Student: The target is the colanic acid biosynthesis acetyltransferase WcaF from Enterobacteriaceae: MQSQHFTINATPIVIGEKCWLATDVFVAPGVTIGNGTVVGARSSVFKSLPANVVCRGNPAVVIRERVETE

The starting design is a 93-residue minibinder: DDLPPAKRMRLRIGLQVEVDRDGVTRTVEALARFSGEDDKDENVNKAEWHPESFEIKDENGNWTRYEIPAAIKEKSMNGAIDAILENIAKVLQ

The two are predicted to dock like this:
């Protein structure tokens, strides 16, 4: 029996448009980071994050809403 | 502190990978590492992310690190993740 069939799939990770992930951030499998969200340096994202927020920490939590014009 | 020296940034992404070989499915844990370069604005939409390496956890709990050939660059983060998966597939086939 020769291995003639091989497939691979990953739990999706989605990083939205206009996001910023600072240095040394970790993103866990299956996380979605909403559009426009900022994640502070050295944060660990274990749960999906809503759009347009600023998050940080280990585990990362929302600390405030992001200002639109900035 | 997010005050990077020069322009270099690092990102780690955990992956849970389902591998199907000849009808046998298993889950493999992987950790992908990326570097961002030439981004003075600290904006993921303006950074060029390069997959650099990944680690794969074997069935004994040991992690093995694999380096990415230098041809992969100038992709969106989602494209960089796809490139990592292609390289993981080469290792696991």
């Amino acid at each position: 029996m020769q291995s003639q069939h091989f497939t691979i799939n990953a739990t999706p990770i989605v990083i939205g448009e206009k996001c910023w992930l600072a240095t040394d951030v970790f993103v866990a499998p299956g996380v979605t980071i909403g559009n426009g969200t900022v994640v502070g340096a050295r944060s660990s994202v274990f749960k999906s994050l809503p759009a347009n927020v600023v998050c940080r920490g280990n585990p990362a939590v929302v600390i405030r809403e992001r200002v639109e014009t900035e | 502190d997010d005050l990077p020296p020069a322009k270099r940034m690092r990102l780690r992404i955990g992956l849970q990978v389902e591998v199907d070989r000849d009808g046998v499915t298993r889950t493999v844990e992987a950790l992908a590492r990326f570097s961002g370069e030439d981004d003075k604005d600290e904006n993921v939409n303006k950074a060029e992310w390069h997959p650099e390496s990944f680690e794969i956890k074997d069935e004994n709990g040991n992690w093995t690190r694999y380096e990415i050939p230098a041809a992969i660059k100038e992709k969106s983060m989602n494209g960089a993740i796809d490139a990592i998966l292609e390289n993981i597939a080469k290792v696991l086939q």

Where do they meet?

Tutor: Both the complexes and the binding outcomes are computed predictions, not measurements. The binder's first strand pairs its backbone with two target stretches, H5 to T11 and D24 to V27. Its helix lies against target F6, I8 and A10, and a loop reaches target C19 and W20.

Student: Binder V17, in the first strand, rests against target I8. What does V17L do?

Tutor: It is predicted to strengthen binding, and this mutant becomes the current lead. Leucine touches both target I8 and A10, although binder A89 loses contact with I8. The longer side chain probably fills this hydrophobic patch better.

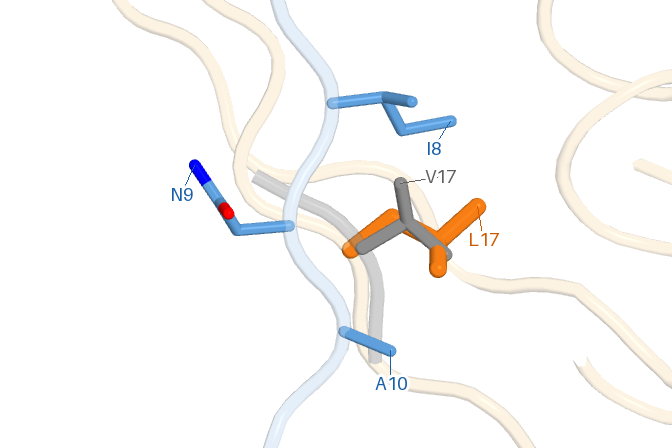
V17L beside target I8, N9 and A10, with the old side chain gray, the new one orange and target residues blue. In every panel, a dashed line is a polar contact in that particular model; some don't hold up in repeat predictions, and the text doesn't count them.

Student: Binder R12 pairs its backbone with target V25 and V27 and leans on F26. What about R12Y?

Tutor: The edit is predicted to be tolerated, with no gain, so the current lead stays. Tyrosine keeps those contacts and adds target D24. The backbone pairing may matter more here than the side chain.

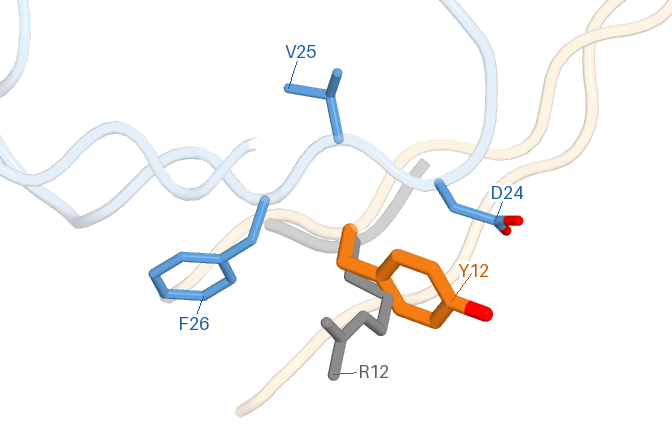
R12Y with target D24, V25 and F26.

Student: Binder G14, on the same strand, makes a backbone hydrogen bond with target V27. How does G14W fare?

Tutor: It is predicted to weaken binding greatly. Tryptophan keeps that bond and meets target F26 and P29, but binder R10 loses its bond to target T23. The large ring probably crowds the paired strands.

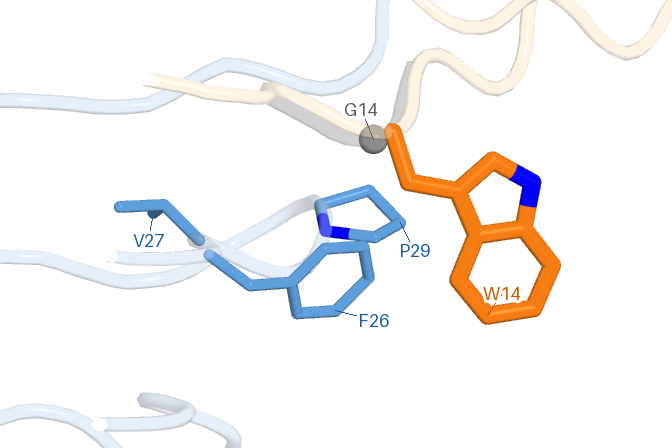
G14W with target F26, V27 and P29.

Student: The binder's terminal Q93 touches target F6. And Q93T?

Tutor: Weaker binding is predicted. Threonine still touches F6, so the contacts do not explain the loss.

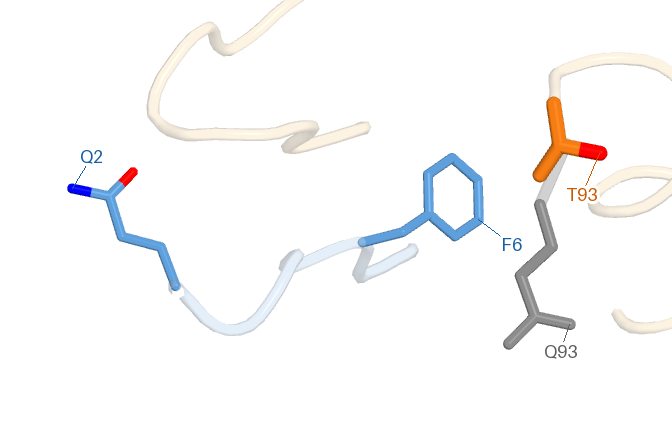
Q93T near target Q2 and F6.

Student: In the binder's helix, A89 sits against target F6. What happens with A89Y?

Tutor: Predicted binding is about the same, so alanine stays. Tyrosine reaches target F6 and I8, and binder L92 also meets I8. There seems to be room for a ring, but no reward for it.

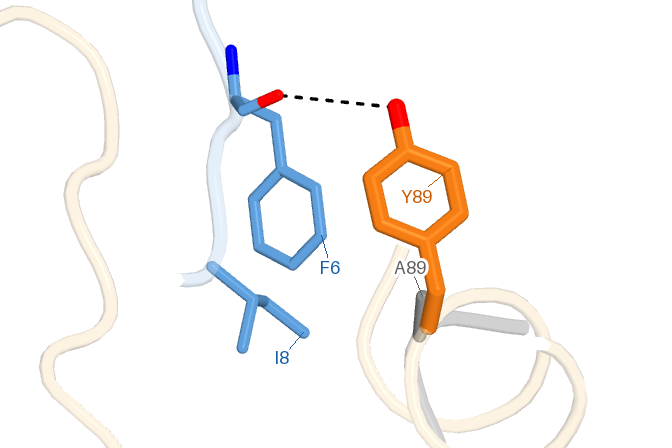
A89Y with target F6 and I8.

Student: Binder E18 pairs its strand backbone with target N9. What does E18D give?

Tutor: This edit is predicted to be advantageous and joins V17L in the current lead. The shorter aspartate keeps the same pairing. Elsewhere, binder I13 meets target V27 and binder W49 engages target L21 and A22, while binder L92 eases away from target F6. The local contacts leave the gain unexplained.

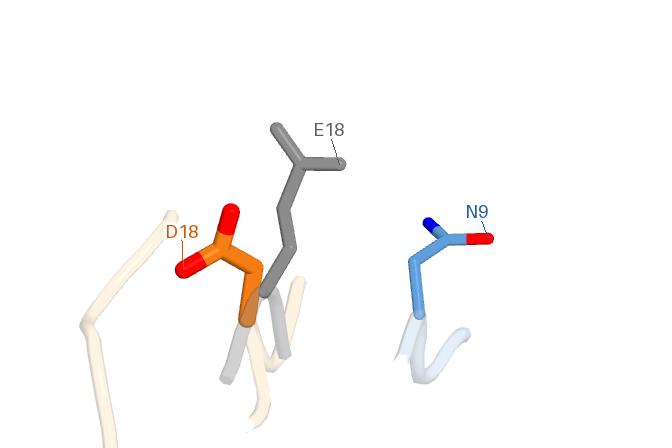
E18D beside target N9.

Student: Just past the strand, binder D22 hydrogen-bonds with the backbone of target H5. What about D22P?

Tutor: It is predicted to be severely damaging. Proline only grazes H5, and the hydrogen bonding is gone. It has neither an amide hydrogen nor a polar side chain, which probably undoes this end of the pairing.

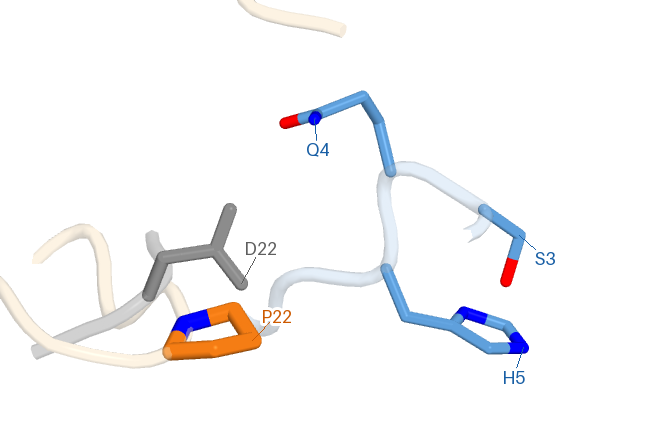
D22P with target S3, Q4 and H5.

Student: Back at binder G14, with its backbone bond to target V27, how does G14V do?

Tutor: Predicted binding weakens sharply. Like tryptophan, valine keeps the bond and presses against target F26 and P29, and here binder L31 loses contact with F26. Two such different replacements both failing suggests there is little room for a side chain.

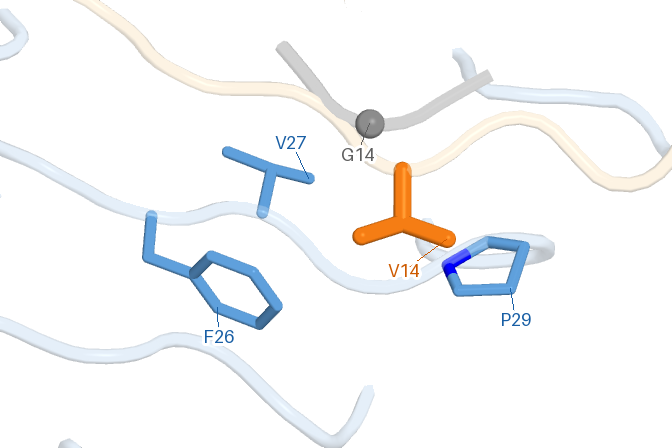
G14V with target F26, V27 and P29.

Student: Binder V44, in a loop, only brushes target W20 in the current lead. What does V44K do?

Tutor: It is predicted to weaken binding. Lysine finds no lasting partner, and binder W49 loses target L21 and A22. A flexible, charged side chain may support this loop less well than compact valine.

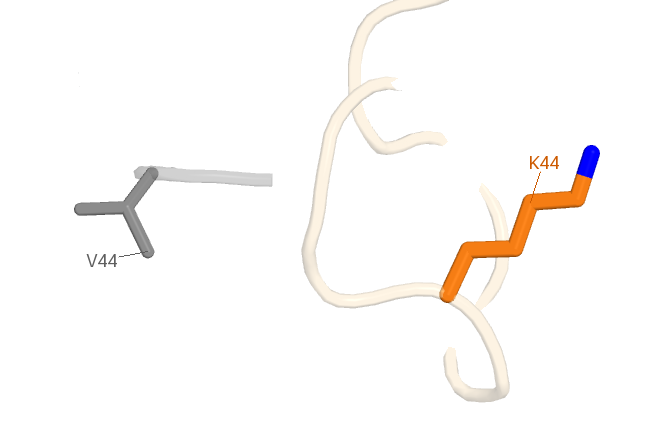
V44K, with the old binder laid onto the new pose and no target residue near enough to draw.

Student: Binder M9, early in the first strand, lies against target T23. And M9R?

Tutor: The prediction is essentially no change, so methionine stays. Arginine keeps T23 and hydrogen-bonds to the backbone of target L21, while binder W49 loses its own bond there. The gains and losses may cancel.

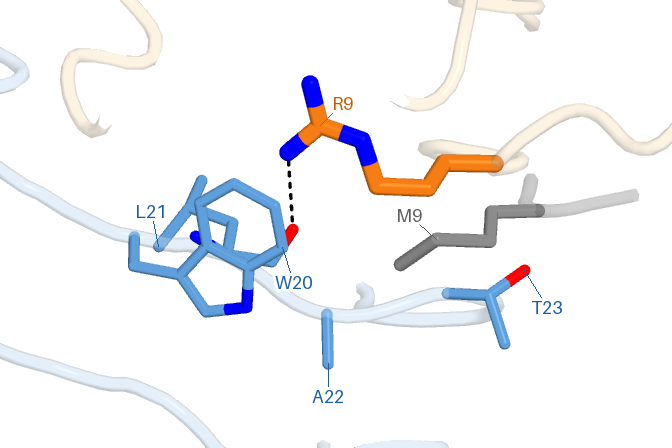
M9R with target W20, L21, A22 and T23.

Student: What if binder V44, with its faint contact to target W20, takes the edit V44P?

Tutor: That is predicted to be damaging. Proline touches target C19, but binder W49 loses target A22. As with lysine, the loop may sit less well without valine, here perhaps because the ring restricts its backbone.

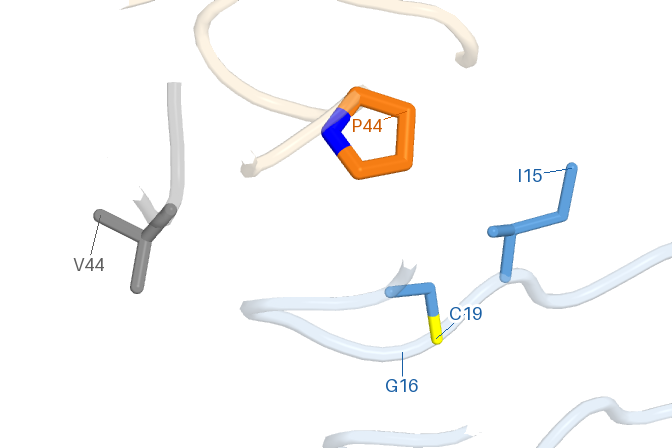
V44P near target I15, G16 and C19, with the old binder laid onto the new pose.

Student: Binder L92, in the helix, lightly touches target F6 and I8. How about L92F?

Tutor: Binding is predicted to weaken. Phenylalanine makes fuller contact with both, yet binder I13 loses target V27 and binder W49 loses target L21 and A22. Fitting the ring may shift the binder at a cost elsewhere.

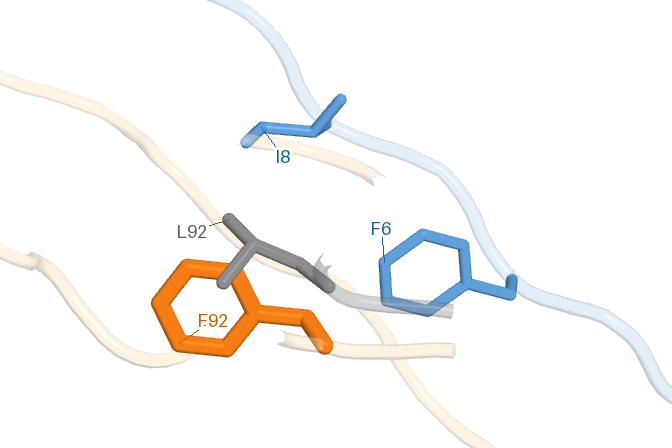
L92F with target F6 and I8.

Student: Binder V44 skims target W20, while N78 in the binder's helix touches target I15 and bonds to its backbone. What does V44W+N78W do?

Tutor: The pair is predicted to be highly damaging. Binder W44 meets target I15 and L21 and pairs with C19, while binder W78 meets target I13 and I15 without the hydrogen bond. Binder L11 and L17 lose contacts, so the added bulk may displace the strand, though neither edit can be blamed alone.

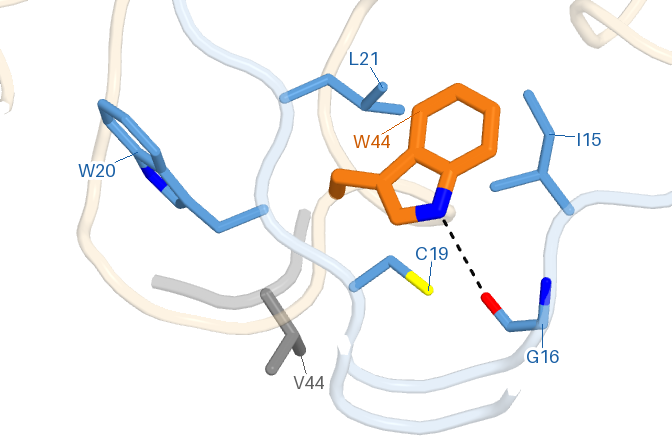
V44W near target I15, G16, C19, W20 and L21, with the old binder laid onto the new pose.

Student: Binder R21, in the strand, rests on target F6, and binder N78 bonds to target I15. What about R21F+N78I?

Tutor: Together they are predicted to be tolerated, and the current lead stands. Phenylalanine keeps the F6 contact, while isoleucine makes no stable contact with the target. Either the I15 bond is dispensable or the edits offset each other.

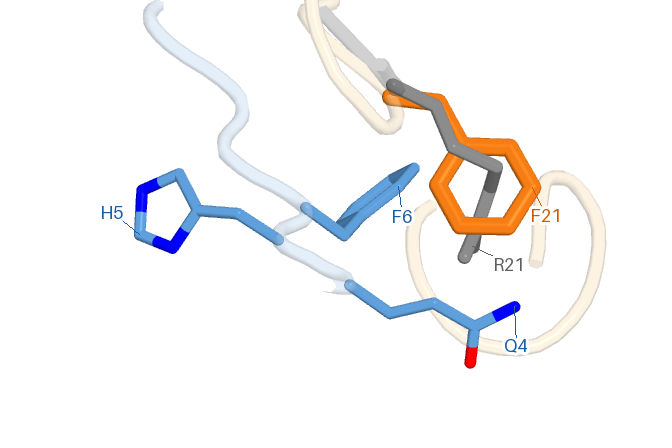
R21F with target Q4, H5 and F6.

Student: Binder I13 nestles against the target's own I13 and V27, and binder D22 bonds with target H5. How does I13E+D22L fare?

Tutor: It is predicted to weaken binding drastically. The mutant has no reliable modeled placement, so its contacts cannot be read. Burying a charge among hydrophobic residues is a plausible cause, but losing the aspartate could also contribute.

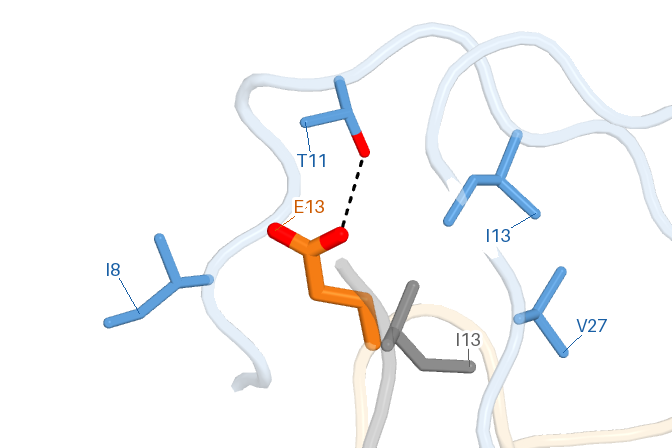
I13E with target I8, T11, I13 and V27.

Student: Returning to binder L92 and its slight contact with target F6 and I8, what does L92W give?

Tutor: A large loss of binding is predicted. Tryptophan lies against both, but binder D22 loses a bond to target H5, and binder W49 loses target L21 and A22. Alongside phenylalanine, this suggests the penalty grows with ring size.

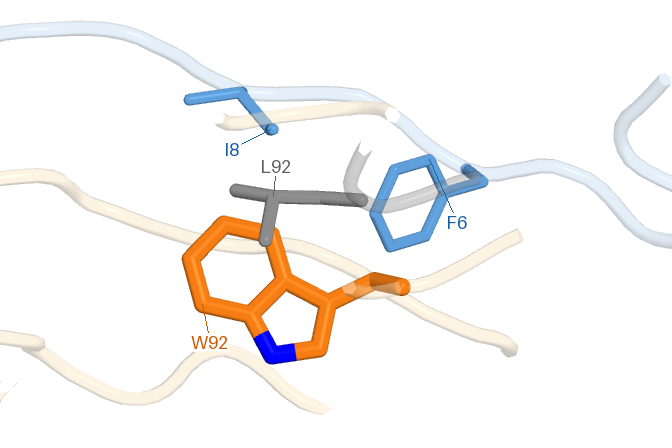
L92W with target F6 and I8.

Student: Binder I13 contacts target I13 and V27, and M77 in the binder's helix contacts target I15. What about I13L+M77L?

Tutor: This mutant is predicted to strengthen binding and becomes the current lead. Binder L13 keeps both partners, while L77 hardly reaches target I15. Binder R10, Q16 and N43 gain contacts with target D24, T11 and K18, respectively, as binder L11 and W49 lose some. The leucines may let the strand settle better, but their separate effects are unknown.

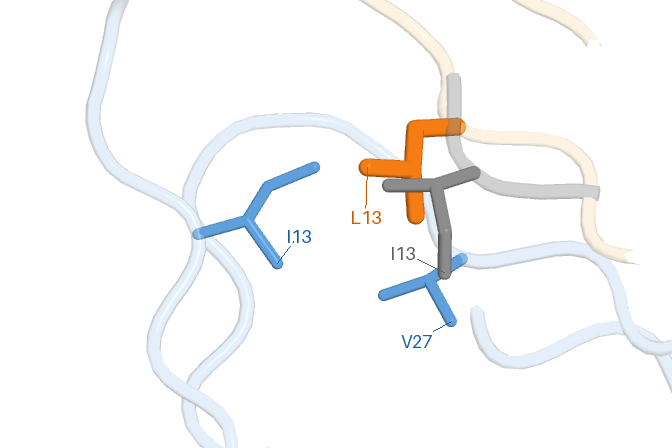
I13L with target I13 and V27.

Student: Binder Q16, mid-strand, pairs its backbone with target T11 and touches P29. What does Q16P do?

Tutor: It is predicted to be very damaging. Proline touches both target residues, but the hydrogen bonds to T11 vanish. Its missing amide hydrogen and rigid ring probably interrupt the pairing.

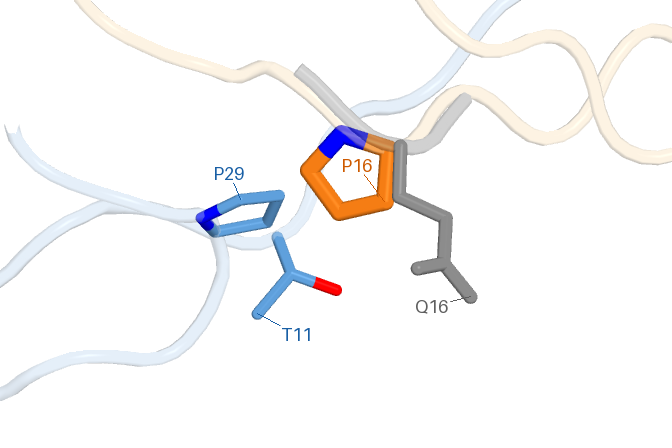
Q16P with target T11 and P29.

Student: Binder L11 touches target V25, while binder R12 pairs with target V25 and V27 and lies over F26. And L11M+R12K?

Tutor: Predicted binding holds about level, so neither edit is kept. Lysine preserves arginine's contacts, and methionine only skirts target L21 and V25. These conservative edits leave the backbone pairing intact, which may explain the tolerance.

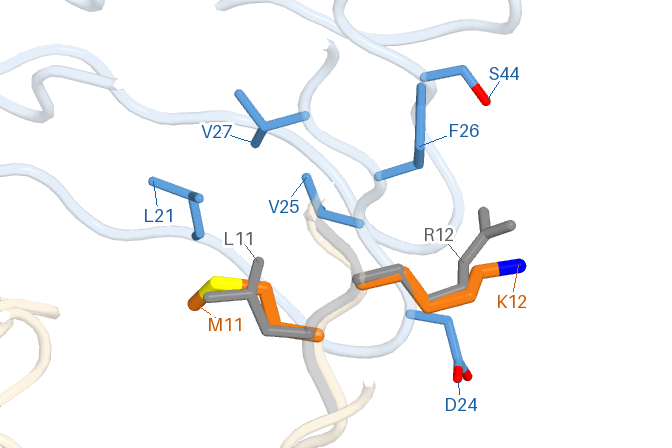
L11M+R12K with target L21, D24, V25, F26, V27 and S44.

Student: Which design is best overall?

Tutor: The one carrying I13L+V17L+E18D+M77L, which has a confidently modeled interface and is predicted to bind far better than the start: DDLPPAKRMRLRLGLQLDVDRDGVTRTVEALARFSGEDDKDENVNKAEWHPESFEIKDENGNWTRYEIPAAIKEKSLNGAIDAILENIAKVLQ

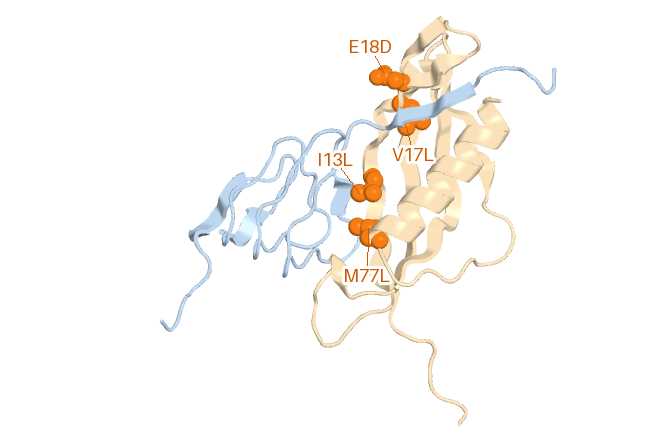
The final complex, with the target pale blue, the binder pale orange and side chains that differ from the start as orange spheres.

Student: So what does this target want from a binder?

Tutor: The predictions favor a binder strand whose backbone, from R10 to D22, pairs with target D24 to V27 and H5 to T11. Along it they favor medium-sized aliphatic side chains: binder L13 against target I13 and V27, and binder L17 against target I8 and A10. They also prefer glycine at binder position 14, aspartate over glutamate at 18, valine at 44, leucine at 92 and glutamine over threonine at 93. The leucines at 13 and 77 are supported only as a pair, and positions 9, 12 and 89 show some latitude.

They disfavor proline at binder positions 16, 22 and 44, lysine at 44, added bulk at 14 and aromatic rings at 92. A charge at 13 and tryptophans at 44 and 78 also look risky, though that evidence comes from combined edits. Extra contacts from a larger side chain often bring no predicted gain, especially when the rest of the interface gives way to fit it.